Mutational analysis of an antibody Fv against a PH domain-containing protein

The target was a PH domain-containing protein from a Thermoleophilaceae bacterium: MDTRTVLGELGDLVEESEEVLDMAAGINAGHDGVIVVTDRRLVFIAPRRKLSLRHDKVTSVEVKGRRLGTRIVVSLPEGRTTFSGIRQRHANDLAELVRERTPAAG

The starting Fv, numbered sequentially along each chain, was: VH: EVQLVESGGGLVKPGGSLKLSCAVSGFTFSKYAMSWIRQTPENRLEWVASIDSDGDDTYYPDSVKGRFTISRDNAKNTLFLQMSSLGSEDTAMYYCARVLNLHPYSPSLGPFRYWGPGTSVTVSS VL: DVQMTQSTSSLSASLGDRVTISCRASQDVLTLVNWYQQKPGGTVKLLIYYTKLRRSGVPSRFSGRGSGTDFSLTITNLEREDIATYFCQQGYDYPSTFGGGTKLEIK

Predicted starting complex, target first:
Amino acid sequence: MDTRTVLGELGDLVEESEEVLDMAAGINAGHDGVIVVTDRRLVFIAPRRKLSLRHDKVTSVEVKGRRLGTRIVVSLPEGRTTFSGIRQRHANDLAELVRERTPAAG
Amino acid sequence: EVQLVESGGGLVKPGGSLKLSCAVSGFTFSKYAMSWIRQTPENRLEWVASIDSDGDDTYYPDSVKGRFTISRDNAKNTLFLQMSSLGSEDTAMYYCARVLNLHPYSPSLGPFRYWGPGTSVTVSS
Amino acid sequence: DVQMTQSTSSLSASLGDRVTISCRASQDVLTLVNWYQQKPGGTVKLLIYYTKLRRSGVPSRFSGRGSGTDFSLTITNLEREDIATYFCQQGYDYPSTFGGGTKLEIK
Repeated sequence: MDTRTVLGELGDLVEESEEVLDMAAGINAGHDGVIVVTDRRLVFIAPRRKLSLRHDKVTSVEVKGRRLGTRIVVSLPEGRTTFSGIRQRHANDLAELVRERTPAAG
Repeated sequence: EVQLVESGGGLVKPGGSLKLSCAVSGFTFSKYAMSWIRQTPENRLEWVASIDSDGDDTYYPDSVKGRFTISRDNAKNTLFLQMSSLGSEDTAMYYCARVLNLHPYSPSLGPFRYWGPGTSVTVSS
Repeated sequence: DVQMTQSTSSLSASLGDRVTISCRASQDVLTLVNWYQQKPGGTVKLLIYYTKLRRSGVPSRFSGRGSGTDFSLTITNLEREDIATYFCQQGYDYPSTFGGGTKLEIK
């Protein structure tokens, strides 16, 4: 999956006034794709999997695992989802951007 | 608020050297890739250098490779462009720019979110 | 290198008009085209990125479209503050390149 191809679909998944803050290659539910964090949501884009998680619906974000197996676990009222295949420093930065924009988590 | 302020421009003779600086504030400088982009007297915009957030990787187009060196001092929130072997084609307004994304697909490809007011370089005999 | 061509270098329009500025890439750049505004005497400002996403604070009367090689920026309800030169830029392939600019003037 070419990151540039995946970014071409971003405009259909976010509002036109949304600002992209970061992106990273990653895996969700066994799909290789791109994680994009905007000022309003975390988006995952792959050929056969698209996910949009508004920051104001997120209850927690945790970075778990060892250096070679780093994961971002995003919790929502209805459950949780996990992003893997991300370098640890990049995962920490993505998680921080999301945490800063979640309600009451601080 | 984000501020980028270039300095060090001026008049130089062909073959000369000049070092530009860009003072940065309003964001965590060490987390962002940075670029230099120039605007020629014909108003064309040209990307001329990029550097990743920790300074390990640098990027240049063929037109300046070997003559220009981008560098950064993250402790002092300052970006630099060392230029040498200058010719008339290097006459331009030089802008310091920050990429939009924290970890861009490539530091050299933009989008370029913040630009300074520029510093003018004139290469004249 | 990918060449970005803005075939119209200067465009004159009236307040309240709808104007469209075109940009053509010499090869497929998917949707990775950005638009910048430079007002007279001012610095360059990002308006639109990845073809149609607006930078925070850009009015909704600015919009972008395109894919592949043909792109455009549309300004509706033209205002005096829109007097500027507009540049497209491809962010698809090294080295990044800009169009030559389109200078918009108000009659």

All structures and binding changes were computational predictions, not measurements.

The first candidate, light-chain L32N and Y49R, seemed to hurt predicted binding badly. L32 in CDR-L1 had rested against target R4, and framework Y49 had hydrogen-bonded to the backbone of target E18 and V20. The variant could not be placed reliably, so its contacts offered no explanation, and it was dropped.

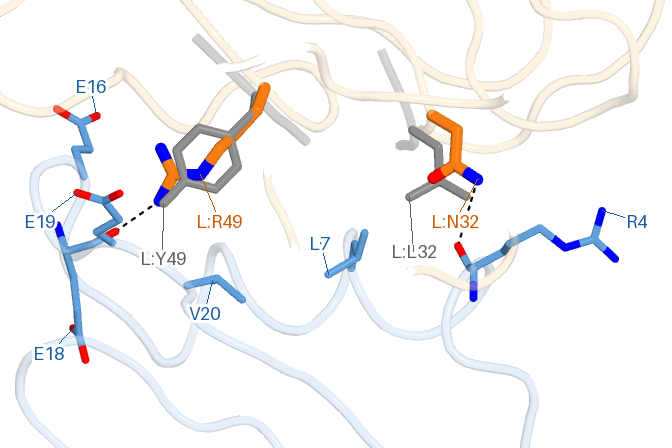
Light-chain L32N and Y49R near target R4, E18 and V20, with old side chains gray, new ones orange and target residues blue. These views use one predicted model apiece and draw its polar contacts as dashes; the text follows the consensus of the predictions, so the two can differ.

In silico, the light-chain T31H/L53Y variant's affinity declined relative to the running best, still the starting design. T31 in CDR-L1 had grazed target L7 and G8, while L53 in CDR-L2 had packed against target L10 and V14. The larger rings may have crowded this surface, but no dependable pose emerged to confirm it.

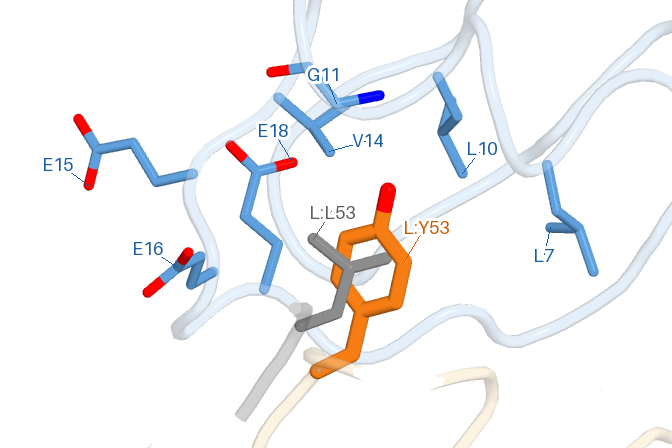
Light-chain L53Y near target L10, G11 and V14.

In this binder, heavy-chain N101L with light-chain K52R boosted predicted binding and became the running best. In CDR-H3, leucine packed against target V20, L21 and M23, hydrophobic residues that the polar asparagine had only brushed. In CDR-L2, arginine exchanged a salt bridge to target D12 for a hydrogen bond to the target G11 backbone. Neither mutation could be credited alone.

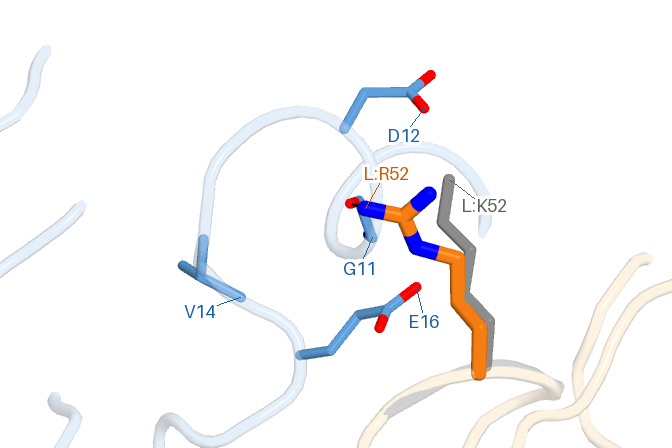
Light-chain K52R beside target G11 and D12.

Relative to the running best, heavy-chain L102W with light-chain L32I made the modelled interaction weaker. I32 added target G8 to its contacts, but W102 in CDR-H3 lost leucine's backbone hydrogen bond with target L21 and lay against M23, A24, A25 and H90. Heavy-chain H103 also lost target D22, suggesting that the bulky ring displaced the loop. Neither mutation was kept.

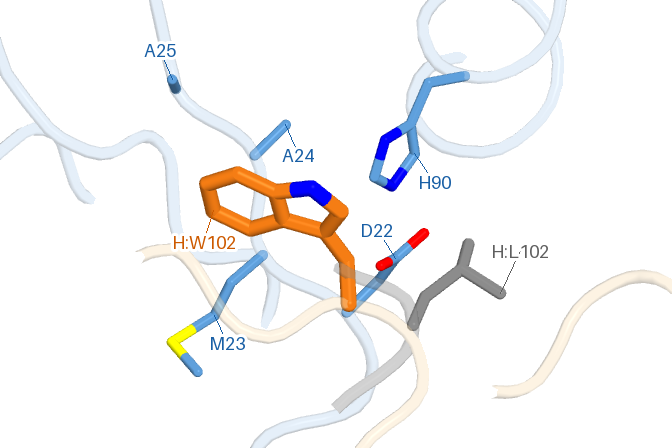
Heavy-chain L102W near target M23, A24 and H90, with the old binder overlaid on the new pose.

Heavy-chain H103R with the light-chain reversion R52K seemed to hurt computed binding and was discarded. R103 formed salt bridges with target D22 and D93, and K52 regained target D12. These gains may have been outweighed elsewhere, as heavy-chain D54 lost its salt bridge to target R89 and heavy-chain L102 left target D93.

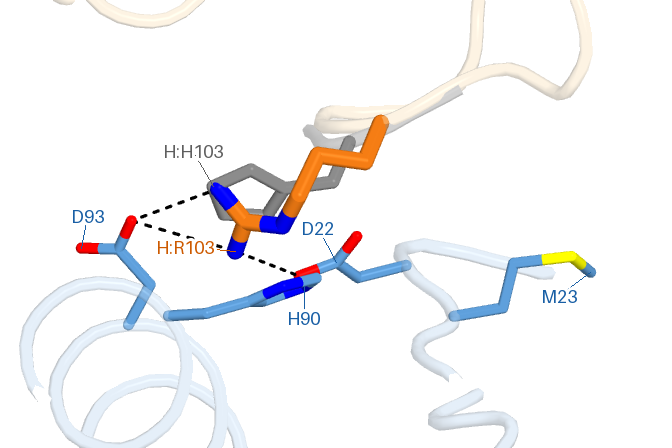
Heavy-chain H103R among target D22, H90 and D93.

In silico, the heavy-chain H103G/Y105V variant's affinity fell below that of the running best, which was retained. Glycine made a backbone hydrogen bond with target M23 but had no side chain to replace histidine's bonds to target D22, H90 and D93, a plausible cost. V105 contacted target T3 and L7 instead of R4.

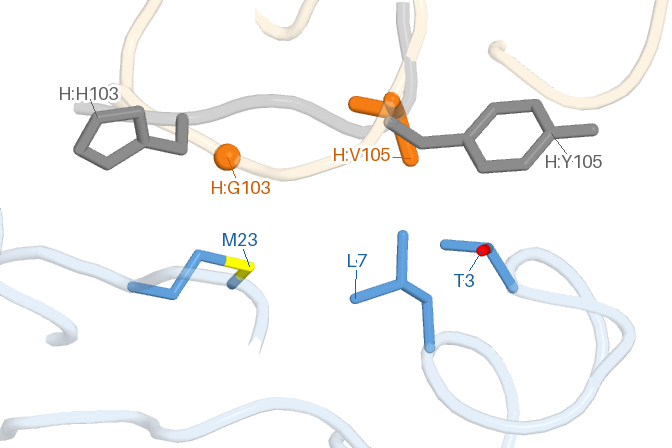
Heavy-chain H103G and Y105V near target T3, L7 and M23, with the old binder overlaid on the new pose.

In this binder, heavy-chain L101N with light-chain R54L sharply reduced predicted binding and was rejected. Asparagine gave up the close packing against target V20, L21 and M23. L54 in CDR-L2 kept its backbone hydrogen bond and packing with target E16 but, being uncharged, lost the salt bridge. Either loss could have contributed.

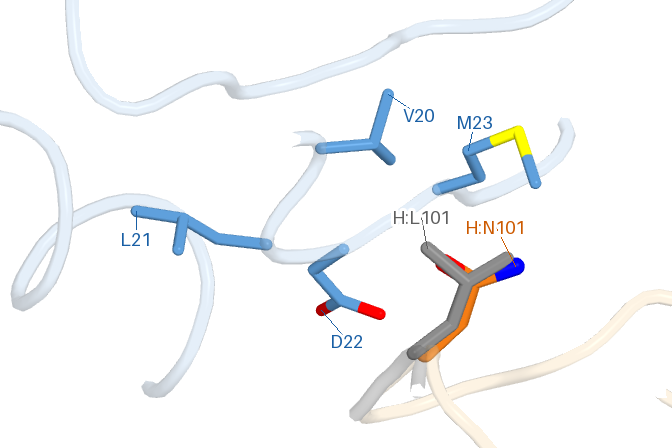
Heavy-chain L101N beside target V20, L21 and M23.

Relative to the running best, light-chain Y50V with L53I made the predicted interaction neither stronger nor weaker, and the pair was not adopted. Both CDR-L2 positions packed more closely, V50 against target L7 and G8, and I53 against target L10, G11 and V14. Losses elsewhere, including the hydrogen bond from light-chain Y49 to target E18, may have cancelled this out.

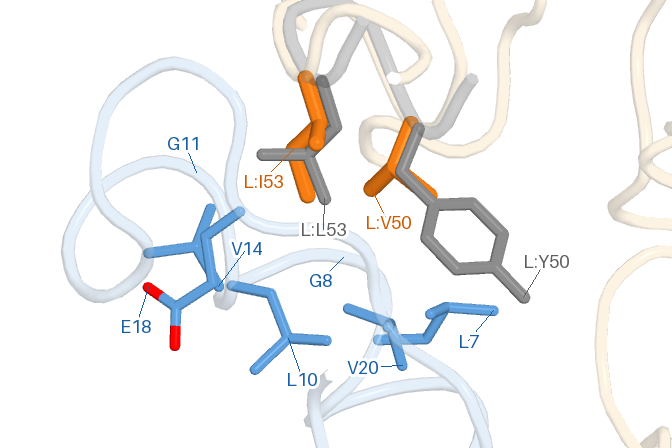
Light-chain Y50V and L53I near target L7, L10 and V14.

Heavy-chain Y105Q with light-chain R52K seemed to help modelled binding, giving a new running best. Q105 only skimmed target R4, where tyrosine had packed, while K52 restored the salt bridge to target D12. Light-chain L53 and S56 gained contact with target L10 and E19, respectively. Since R52K had also appeared in a weaker candidate, that bridge did not guarantee a gain.

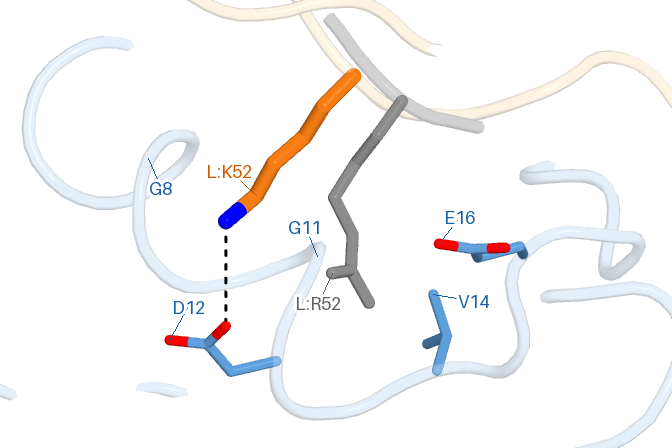
Light-chain R52K beside target G11 and D12.

In silico, the variant combining heavy-chain H103G and R113H with light-chain R54L lost affinity relative to the running best and was set aside. The pose shifted, and histidine's hydrogen bonds at position 103 disappeared. So did the salt bridges from R113 in CDR-H3 to target E19 and from R54 to target E16. Releasing these acidic sites together probably contributed.

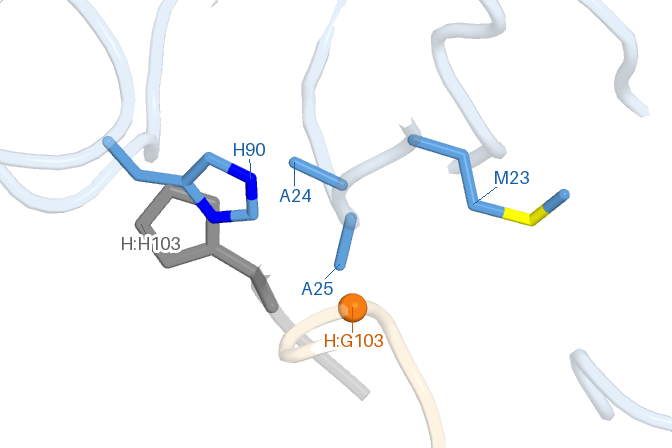
Heavy-chain H103G near target M23, A25 and H90, with the old binder overlaid on the new pose.

In this binder, heavy-chain L101N, H103K and R113Y together greatly boosted predicted binding and were carried forward. K103 formed a salt bridge with target D22, made backbone hydrogen bonds with M23 and A25, and lay against A24 and H90. N101 and Y113 made only glancing contacts. Heavy-chain L100 gained target V20 and M23, and heavy-chain D54 recovered target R89. A slender, flexible lysine may have reached the acid while letting the loop pair with the target strand, although its effect was not isolated.

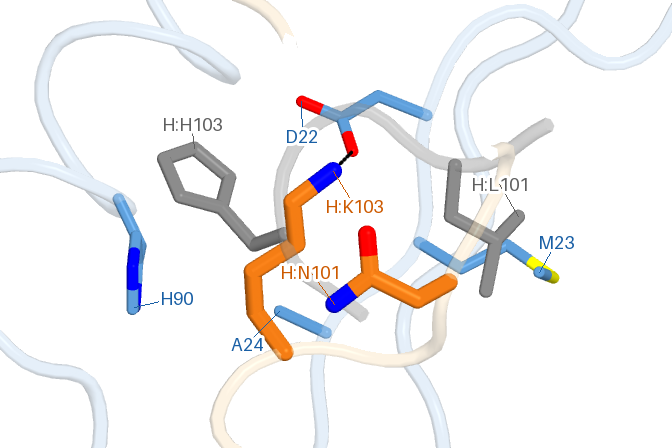
Heavy-chain H103K and L101N near target D22, M23 and H90, with the old binder overlaid on the new pose.

Relative to the running best, heavy-chain S53Q, D54Q and K103V made the computed interaction much weaker and were not kept. The CDR-H2 glutamines lost the hydrogen bond and salt bridge to target R89. Valine touched only target H90, without lysine's salt bridge or backbone pairing. Lost charge complementarity was a likely factor.

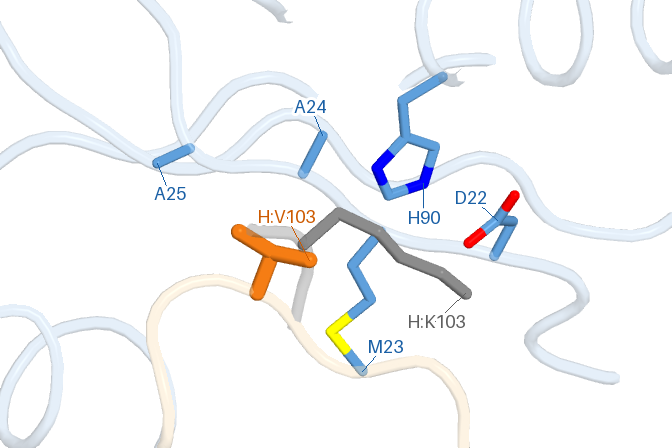
Heavy-chain K103V near target D22, A25 and H90.

The heavy-chain S53Y/P104T change seemed to hurt predicted binding severely and was dropped. Y53 leaned on target R89 and H90 but lacked serine's hydrogen bond, and T104 contacted target A25 instead of R87. Heavy-chain K103 lost its backbone bond to target A25, perhaps because the rigid proline had held CDR-H3 in shape.

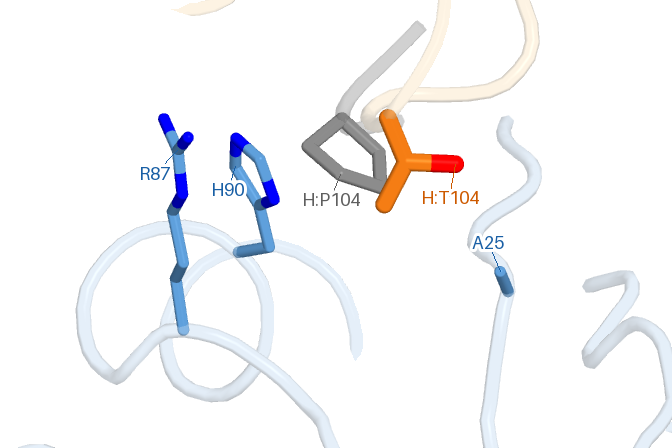
Heavy-chain P104T near target A25, R87 and H90.

In silico, the light-chain L30I/Y50K variant's affinity dropped far below that of the running best, which stood. L30 in CDR-L1 had contacted target D2 and T5, and Y50 had covered target L7, L10 and M23. A charged lysine may have suited that hydrophobic patch poorly, but the pose was too uncertain to tell.

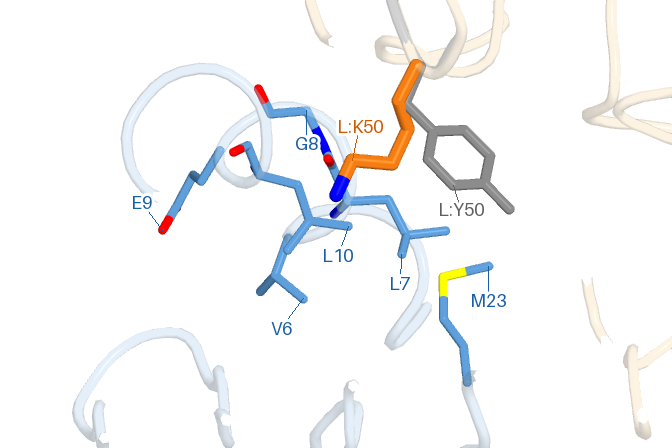
Light-chain Y50K near target L7, L10 and M23, with the variant overlaid on the earlier design's pose.

In this binder, heavy-chain P104A with light-chain L30G greatly reduced modelled binding and was rejected. The pose shifted, A104 met target M23 and A24 instead of R87, and G30 made no lasting contact. Heavy-chain L100 lost target M23, and heavy-chain L102 lost target A24 and V34, again consistent with proline organizing the loop.

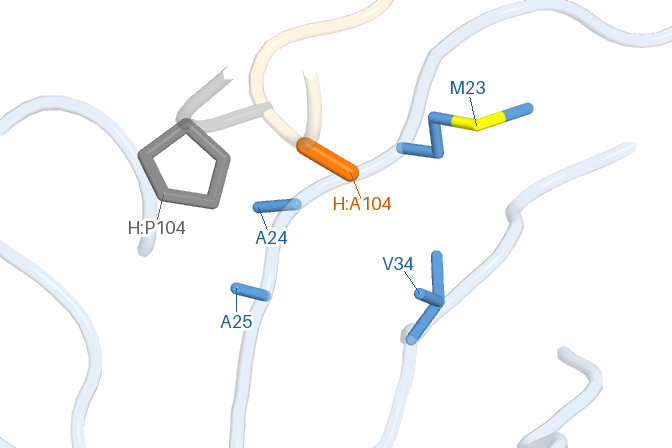
Heavy-chain P104A near target M23, A24 and V34, with the old binder overlaid on the new pose.

The overall best design, predicted to bind far better than the start, differed from it by heavy-chain H103K, Y105Q and R113Y: VH: EVQLVESGGGLVKPGGSLKLSCAVSGFTFSKYAMSWIRQTPENRLEWVASIDSDGDDTYYPDSVKGRFTISRDNAKNTLFLQMSSLGSEDTAMYYCARVLNLKPQSPSLGPFYYWGPGTSVTVSS VL: DVQMTQSTSSLSASLGDRVTISCRASQDVLTLVNWYQQKPGGTVKLLIYYTKLRRSGVPSRFSGRGSGTDFSLTITNLEREDIATYFCQQGYDYPSTFGGGTKLEIK

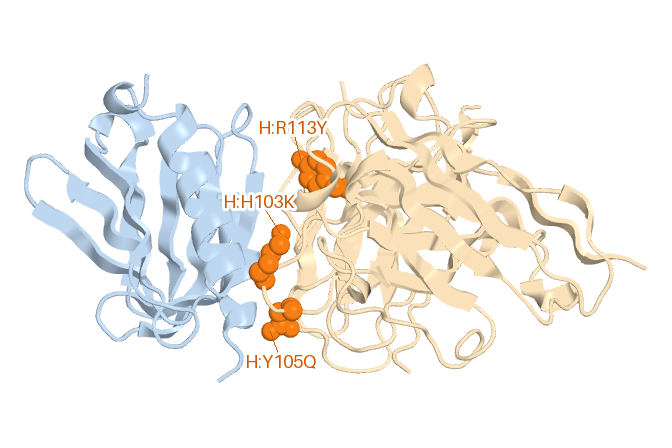
The final complex, with the target pale blue, the binder pale orange and side chains that differ from the start as orange spheres.

The predictions favored a CDR-H3 laid along the target's D22–A25 strand, with heavy-chain K103 supplying positive charge and backbone pairing, L100 and L102 supplying hydrophobic packing, and proline at 104. Short polar and acidic side chains at heavy-chain 53 and 54 suited target R89. Against the target's N-terminal region, the predictions favored nonpolar or aromatic residues at light-chain 30, 32, 50 and 53, with light-chain K52 facing target D12. The changes to avoid, each tested only in combination, were glycine, valine or arginine at heavy-chain 103, extra bulk at heavy-chain 53 or 102 or light-chain 53, replacement of heavy-chain P104 or light-chain L30 or R54, asparagine at light-chain 32, and positive charge at light-chain 49 or 50.